Interviewer: The target is a CARD domain-containing protein from Salmoninae: MSFDSAEKQLHSVRKDFVDRVSKSVVDDLLDGLLQQKVINNHEMETVKVIPERAEKAREVIDMVLRKGAVSCLIMKTLLVELDPFLCTTLVLKWSFSQTLQNRHLKLTIQETQVVLLGFYRQ

The starting design is a 90-residue minibinder: MLEKDEVLKELGLDPDEFEELIEKYGYDDVKLLLRENPDTGDWALTFRLTKNGKILIRNFIIQVKGPLTDEAKRMMREAMIEHIKKVKSQ

In silico complex, binder last:
């Protein structure tokens, strides 16, 4: 297994994800995971009914981790869109990262590139 | 949160010119989101580029610390265009 595998990377940020993710981002994540067929309706409902935020967050990330590398890549892709601010605080591997700064402005650009040939079947 | 058409307006980009740019560099889809972090006041632009029937996905976060000033918007626009023009080989 590659040192840079999506499973290992997502696992390494598990605690920070659970500590910081909002309940609304978890609900949006569930919707995205269902749409991308990472989870089915039963699995989504199992997590959706969990009332406590951190337990809900633990269940969704652990479910994705159990499903393997493709599912972990899909979750990373969804998180970039759902909560880019959380993503910049997590220790995720960026394929590119640059900071531009002057007296009045600090701008960070970060990229993750995914080749999903054969992963996105629908 | 602002989506594609509103993001292009905020960044001062013509939608037709932007679509031509995306197609010129071989992308068949783009998704743009612009949002404020209500806790910090920081802003983030995310853009996702999908290429040519191969499932190549390039996801970007451009984050600005502080408010979305005209200078911040200009730098976001320039950074986005610069990275759209960069070829990512397989």

How does it sit?

Designer: All structures and binding effects here are computed estimates, untested by experiment. The binder's third strand pairs, backbone to backbone, with the target from Lys106 to Leu116. Its sheet covers a helical patch around target Glu81, Pro84 and Phe85, while its third helix meets target Phe96, Leu100 and Leu105.

Interviewer: Each trial mutates the best binder so far, the parent sequence. How would you characterise the impact of isoleucine 55 to glutamate on the bound state?

Designer: Its predicted stability is about unaltered, so the parent stays. Ile55, on the third strand, pairs with target Leu116 and rests against Tyr120. Glutamate only grazes target Val115, and the contacts don't explain why those losses cost so little.

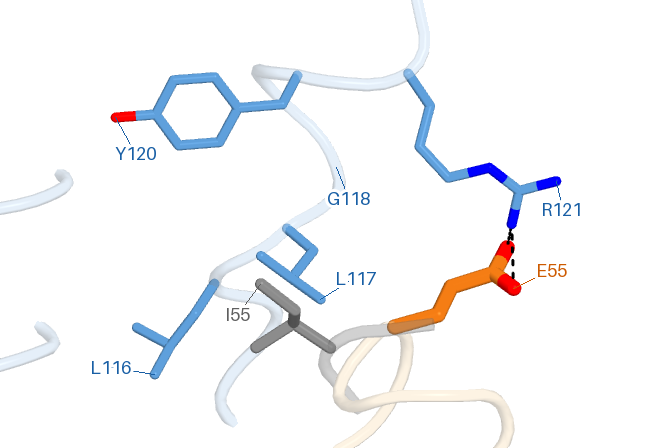
Isoleucine 55 (gray) to glutamate (orange), with target Leu116, Tyr120 and Arg121 in blue. In every panel, a dashed line is a polar contact in that particular model; some don't hold up in repeat predictions, and the text doesn't count them.

Interviewer: Claim: the lysine 88 to tryptophan variant binds better than the parent sequence. Agree or disagree?

Designer: Disagree; it's modelled as about equal and isn't kept. This loop position loses its salt bridge to target Glu111, and tryptophan finds no lasting partner. Binder Asn59 gains a hydrogen bond to target Thr77, which may compensate.

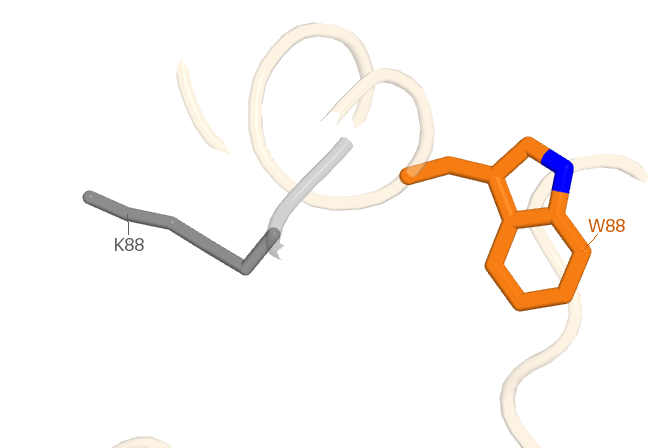
Lysine 88 to tryptophan, with the old binder laid onto the new pose and no target residue near enough to draw.

Interviewer: Do aspartate 42 to tryptophan and arginine 58 to tyrosine together render the binder less effective?

Designer: Yes, less effective in the prediction. Position 42 skims target Phe85 either way, while Tyr58 trades a salt bridge with target Glu111 for simple packing. Backbone bonds to target Val114 and Leu116 vanish and others form, suggesting that the strand slips along its partner. Neither mutation can be blamed alone.

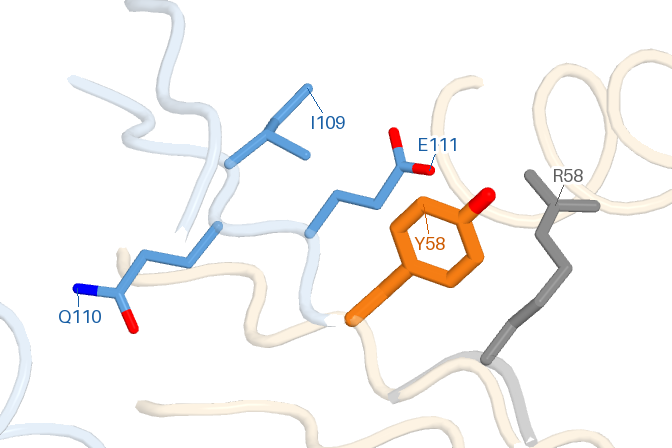
Arginine 58 to tyrosine near target Ile109 and Glu111, with the old binder laid onto the new pose.

Interviewer: Statement: aspartate 42 to phenylalanine with isoleucine 61 to glutamine would impair recognition of the target. True?

Designer: True, predicted recognition is severely impaired, with no reliable bound arrangement. In the parent, Asp42 is peripheral, but the third strand's Ile61 nestles among target Val80, Pro84, Thr88 and Trp94. A polar amide probably suits that largely hydrophobic pocket poorly, though this trial doesn't separate the mutations.

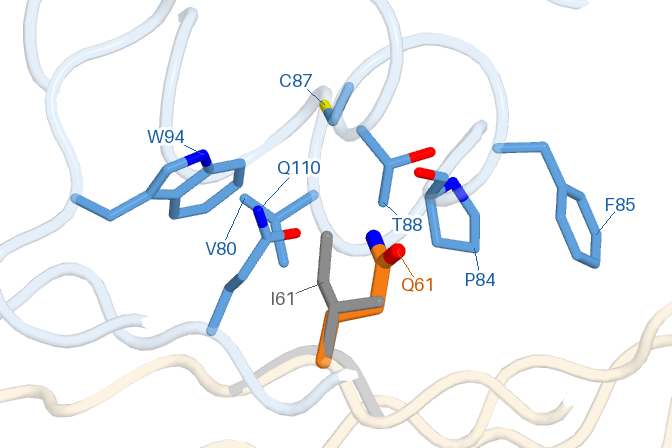
Isoleucine 61 to glutamine, laid onto the earlier pose, with target Val80, Pro84, Thr88 and Trp94.

Interviewer: Weaker or stronger: the binder with arginine 35 to serine?

Designer: Weaker, as modelled. From the first strand, Arg35 hydrogen-bonds to the backbone of target Leu82 and lies against Pro84 and Phe85. Serine seems too short to do either job well.

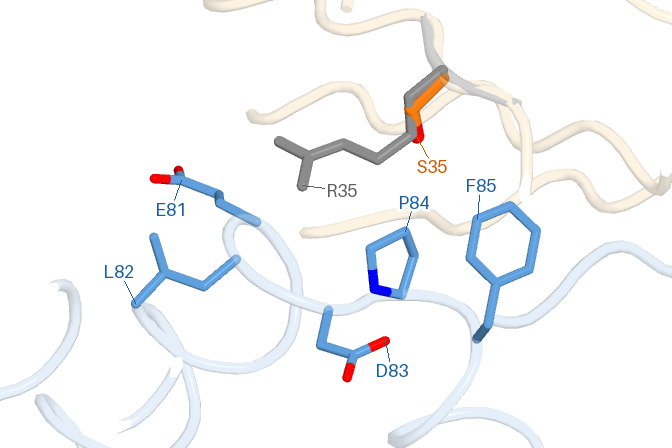
Arginine 35 to serine, with target Leu82, Pro84 and Phe85.

Interviewer: How does phenylalanine 60 to glutamine affect the bound state?

Designer: It is predicted to be greatly destabilised. Phe60, on the third strand, presses against target Ile109 and Glu111, whereas the variant has no trustworthy placement. The ring may supply nonpolar surface that steadies the paired strands.

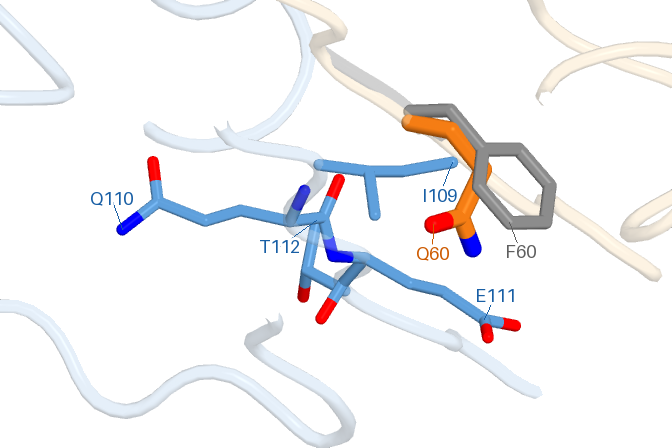
Phenylalanine 60 to glutamine, laid onto the earlier pose, with target Ile109 and Glu111.

Interviewer: Claim: lysine 31 to glutamine makes a better binder. Agree or disagree?

Designer: Disagree; it's expected to bind worse. Lys31, on the first strand, lies along target Glu81 and forms a salt bridge with it. Neutral glutamine hardly reaches that residue, so the lost charge pairing is a likely cause.

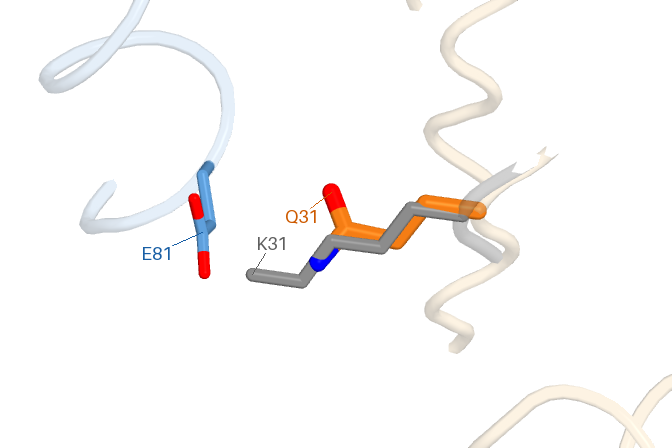
Lysine 31 to glutamine, with target Glu81.

Interviewer: Does alanine 44 to methionine render the binder less effective?

Designer: Yes, by prediction. Both side chains reach target Pro84 and Phe85 from the second strand, but with methionine, binder Gln63 loses its hold on target Phe85 and Thr88. The extra bulk probably crowds it out.

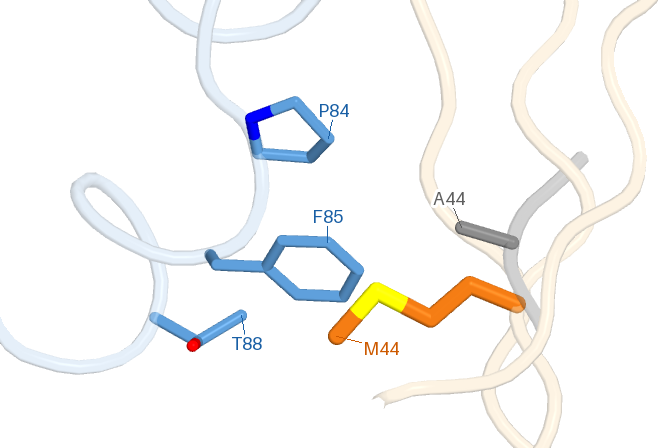
Alanine 44 to methionine, with target Pro84, Phe85 and Thr88.

Interviewer: Statement: asparagine 59 to leucine would impair recognition. True?

Designer: Not true; predicted recognition improves, and this becomes the parent sequence. Asn59 touches target Val80 and pairs with the backbone of Thr112. Leucine keeps that pairing and settles against target Thr77 and Thr112, whose methyl groups plausibly favor a nonpolar neighbour. The gain comes despite binder Lys88 losing its salt bridge.

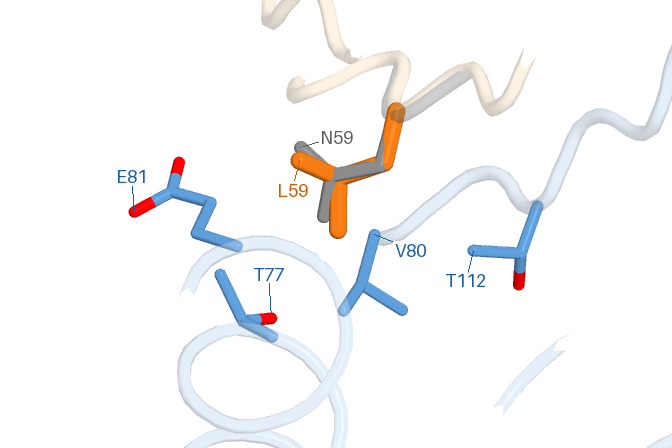
Asparagine 59 to leucine, with target Thr77, Val80 and Thr112.

Interviewer: Weaker or stronger: arginine 48 to asparagine with isoleucine 57 to threonine?

Designer: Neither, as computed, so the parent stays. Position 48, on the second strand, gives up its salt bridge to target Glu81, while position 57 keeps its backbone bond to target Val114. Perhaps binder Lys31 is partner enough for Glu81.

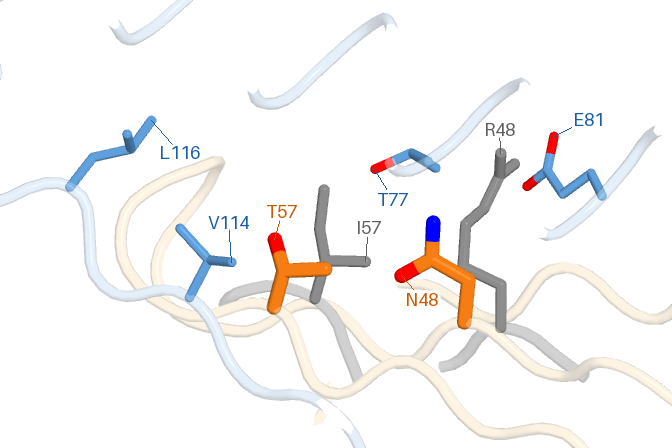
Isoleucine 57 to threonine and arginine 48 to asparagine, with target Thr77, Glu81 and Val114.

Interviewer: What is the impact of arginine 35 to leucine on the bound state?

Designer: The modelled complex is destabilised. Leucine still meets target Pro84 but loses the Phe85 contact and the hydrogen bond to Leu82. Binder Met75 also leaves target Leu100. Hydrophobic bulk apparently cannot replace arginine's reach and polar tip.

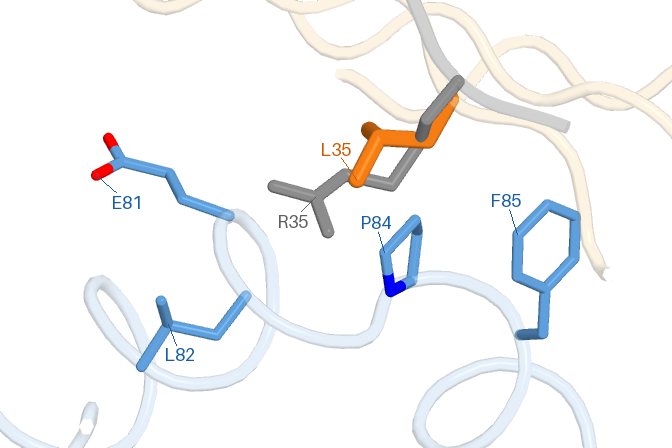
Arginine 35 to leucine, with target Leu82, Pro84 and Phe85.

Interviewer: Claim: isoleucine 55 to glutamate with histidine 83 to arginine beats the parent sequence. Agree or disagree?

Designer: Agree, it's predicted to bind better, and both carry forward. On the third helix, Arg83 preserves histidine's contacts with target Phe96 and Ile109 and adds a salt bridge to Glu111. Glu55 keeps the backbone bond to target Leu116. Glutamate alone made little difference earlier, which hints at a role for Arg83, but that was in a different parent.

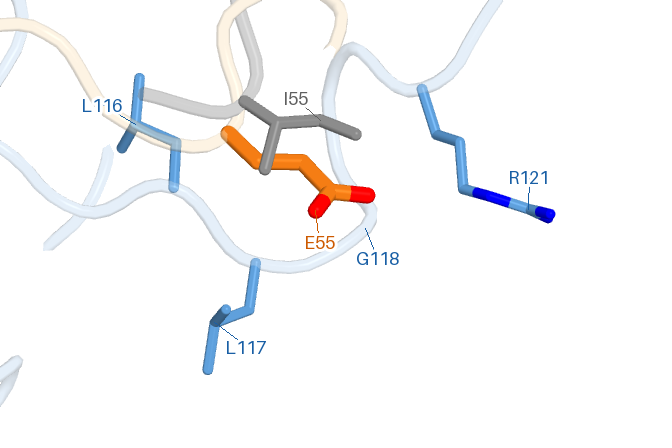
Isoleucine 55 to glutamate, with target Leu116, Gly118 and Arg121.

Interviewer: Does isoleucine 57 to glutamine make the binder less effective?

Designer: No, more effective in the prediction, and it becomes the parent sequence. The backbone bond to target Val114 persists, and binder Glu55 gains a hydrogen bond to the backbone of target Gly118. The benefit may be indirect, through better seating of this end of the strand.

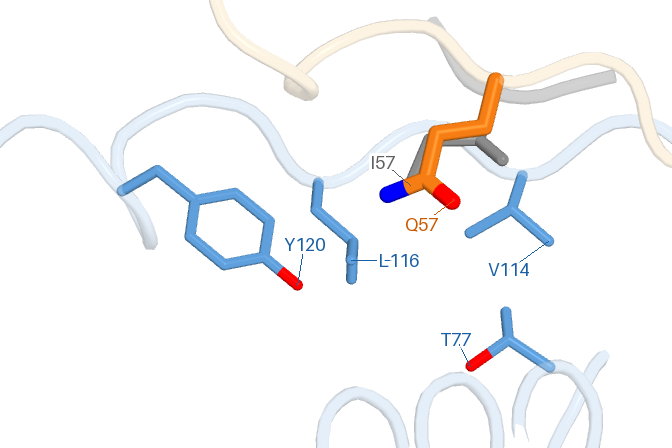
Isoleucine 57 to glutamine, with target Thr77, Val114, Leu116 and Tyr120.

Interviewer: Statement: glutamate 55 to lysine with arginine 83 to glutamine would impair recognition. True?

Designer: True, computed recognition suffers badly, and no dependable pose emerges. In the parent, Glu55 forms a salt bridge with target Arg121, as Arg83 does with target Glu111. Lysine would face a like charge and glutamine carries none, so either or both could be responsible.

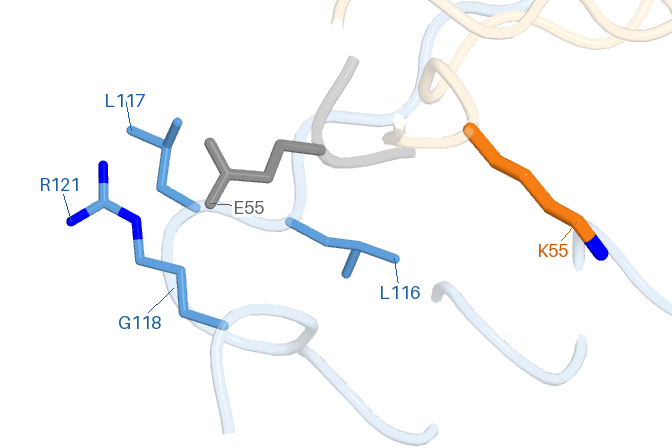
Glutamate 55 to lysine, laid onto the earlier pose, with target Leu116, Gly118 and Arg121.

Interviewer: Weaker or stronger: the binder with glutamate 55 to asparagine?

Designer: Weaker, by prediction. Backbone pairing with target Leu116 survives, but the links to Gly118 and Arg121 go, and binder Lys54 leaves target Tyr120. In this parent, glutamate's charge and length appear to help hold the target's loop.

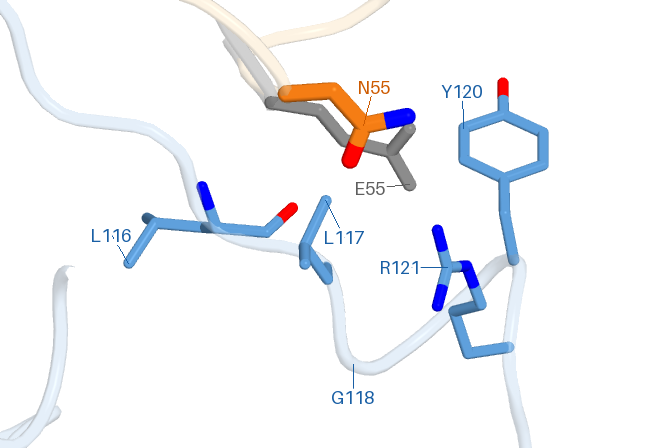
Glutamate 55 to asparagine, with target Gly118, Tyr120 and Arg121.

Interviewer: How would you characterise the bound state after tryptophan 43 to methionine?

Designer: About as stable in the model, so the parent stays. Either side chain on this second-strand site only brushes target Phe85. Hydrogen bonds from binder Arg35 to target Leu82 and from binder Glu55 to target Gly118 drop out, without an evident cost.

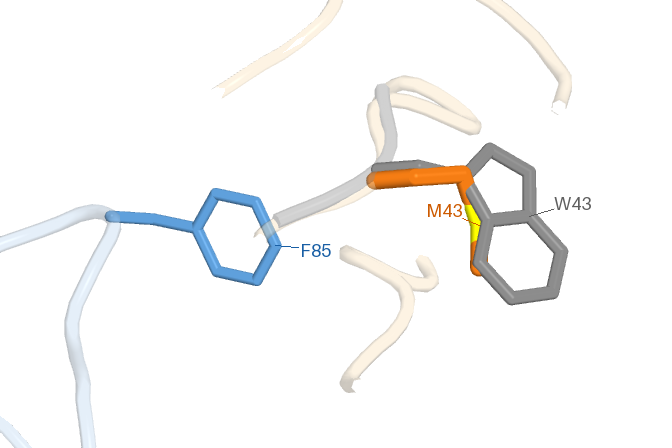
Tryptophan 43 to methionine, with target Phe85.

Interviewer: Claim: arginine 35 to aspartate gives a better binder. Agree or disagree?

Designer: Disagree; it's predicted to bind far worse. The parent's Arg35 bonds to the backbone of target Glu81 and Leu82, while aspartate holds no persistent contact. Binder Lys31 and Thr46 also lose target Glu81 and Pro84, respectively, though binder Arg83 gains a bond to target Gln98. A short acid is probably repelled near Glu81.

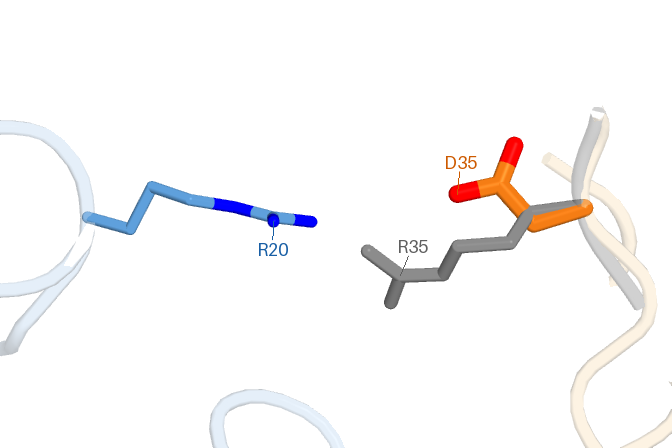
Arginine 35 to aspartate, with target Arg20 and the old binder laid onto the new pose.

Interviewer: Which design comes out best overall?

Designer: The one combining asparagine 59 to leucine, isoleucine 55 to glutamate, histidine 83 to arginine and isoleucine 57 to glutamine. It is predicted to bind far better than the start, with a confidently modelled interface: MLEKDEVLKELGLDPDEFEELIEKYGYDDVKLLLRENPDTGDWALTFRLTKNGKELQRLFIIQVKGPLTDEAKRMMREAMIERIKKVKSQ

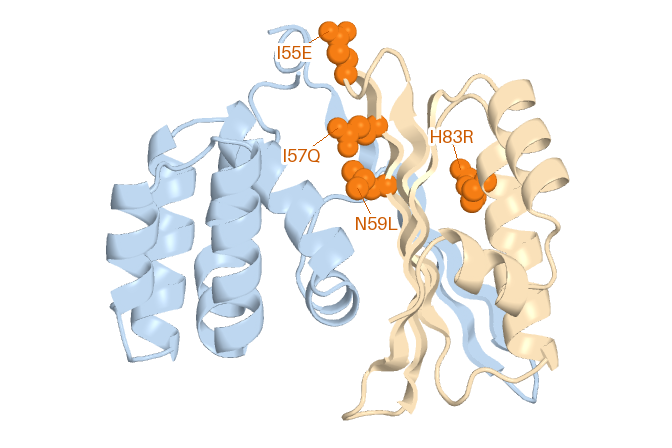
The final complex, with the target pale blue, the binder pale orange and side chains that differ from the start as orange spheres.

Interviewer: What does this target want from a binder?

Designer: The predictions favor a well-paired third strand with hydrophobic side chains in its middle: Leu59, Phe60 and probably Ile61. Toward the target's loop they prefer polar Gln57 and, in that setting, acidic Glu55 opposite target Arg121. They also favor long, basic side chains: Lys31 and Arg35 near target Glu81, and probably Arg83 near target Glu111.

They disfavor serine, leucine and especially aspartate at binder position 35, glutamine at 31 or 60, and giving up the acid at 55 once it engages the loop. Position 44 appears best kept small, leaving binder Gln63 room to reach the target.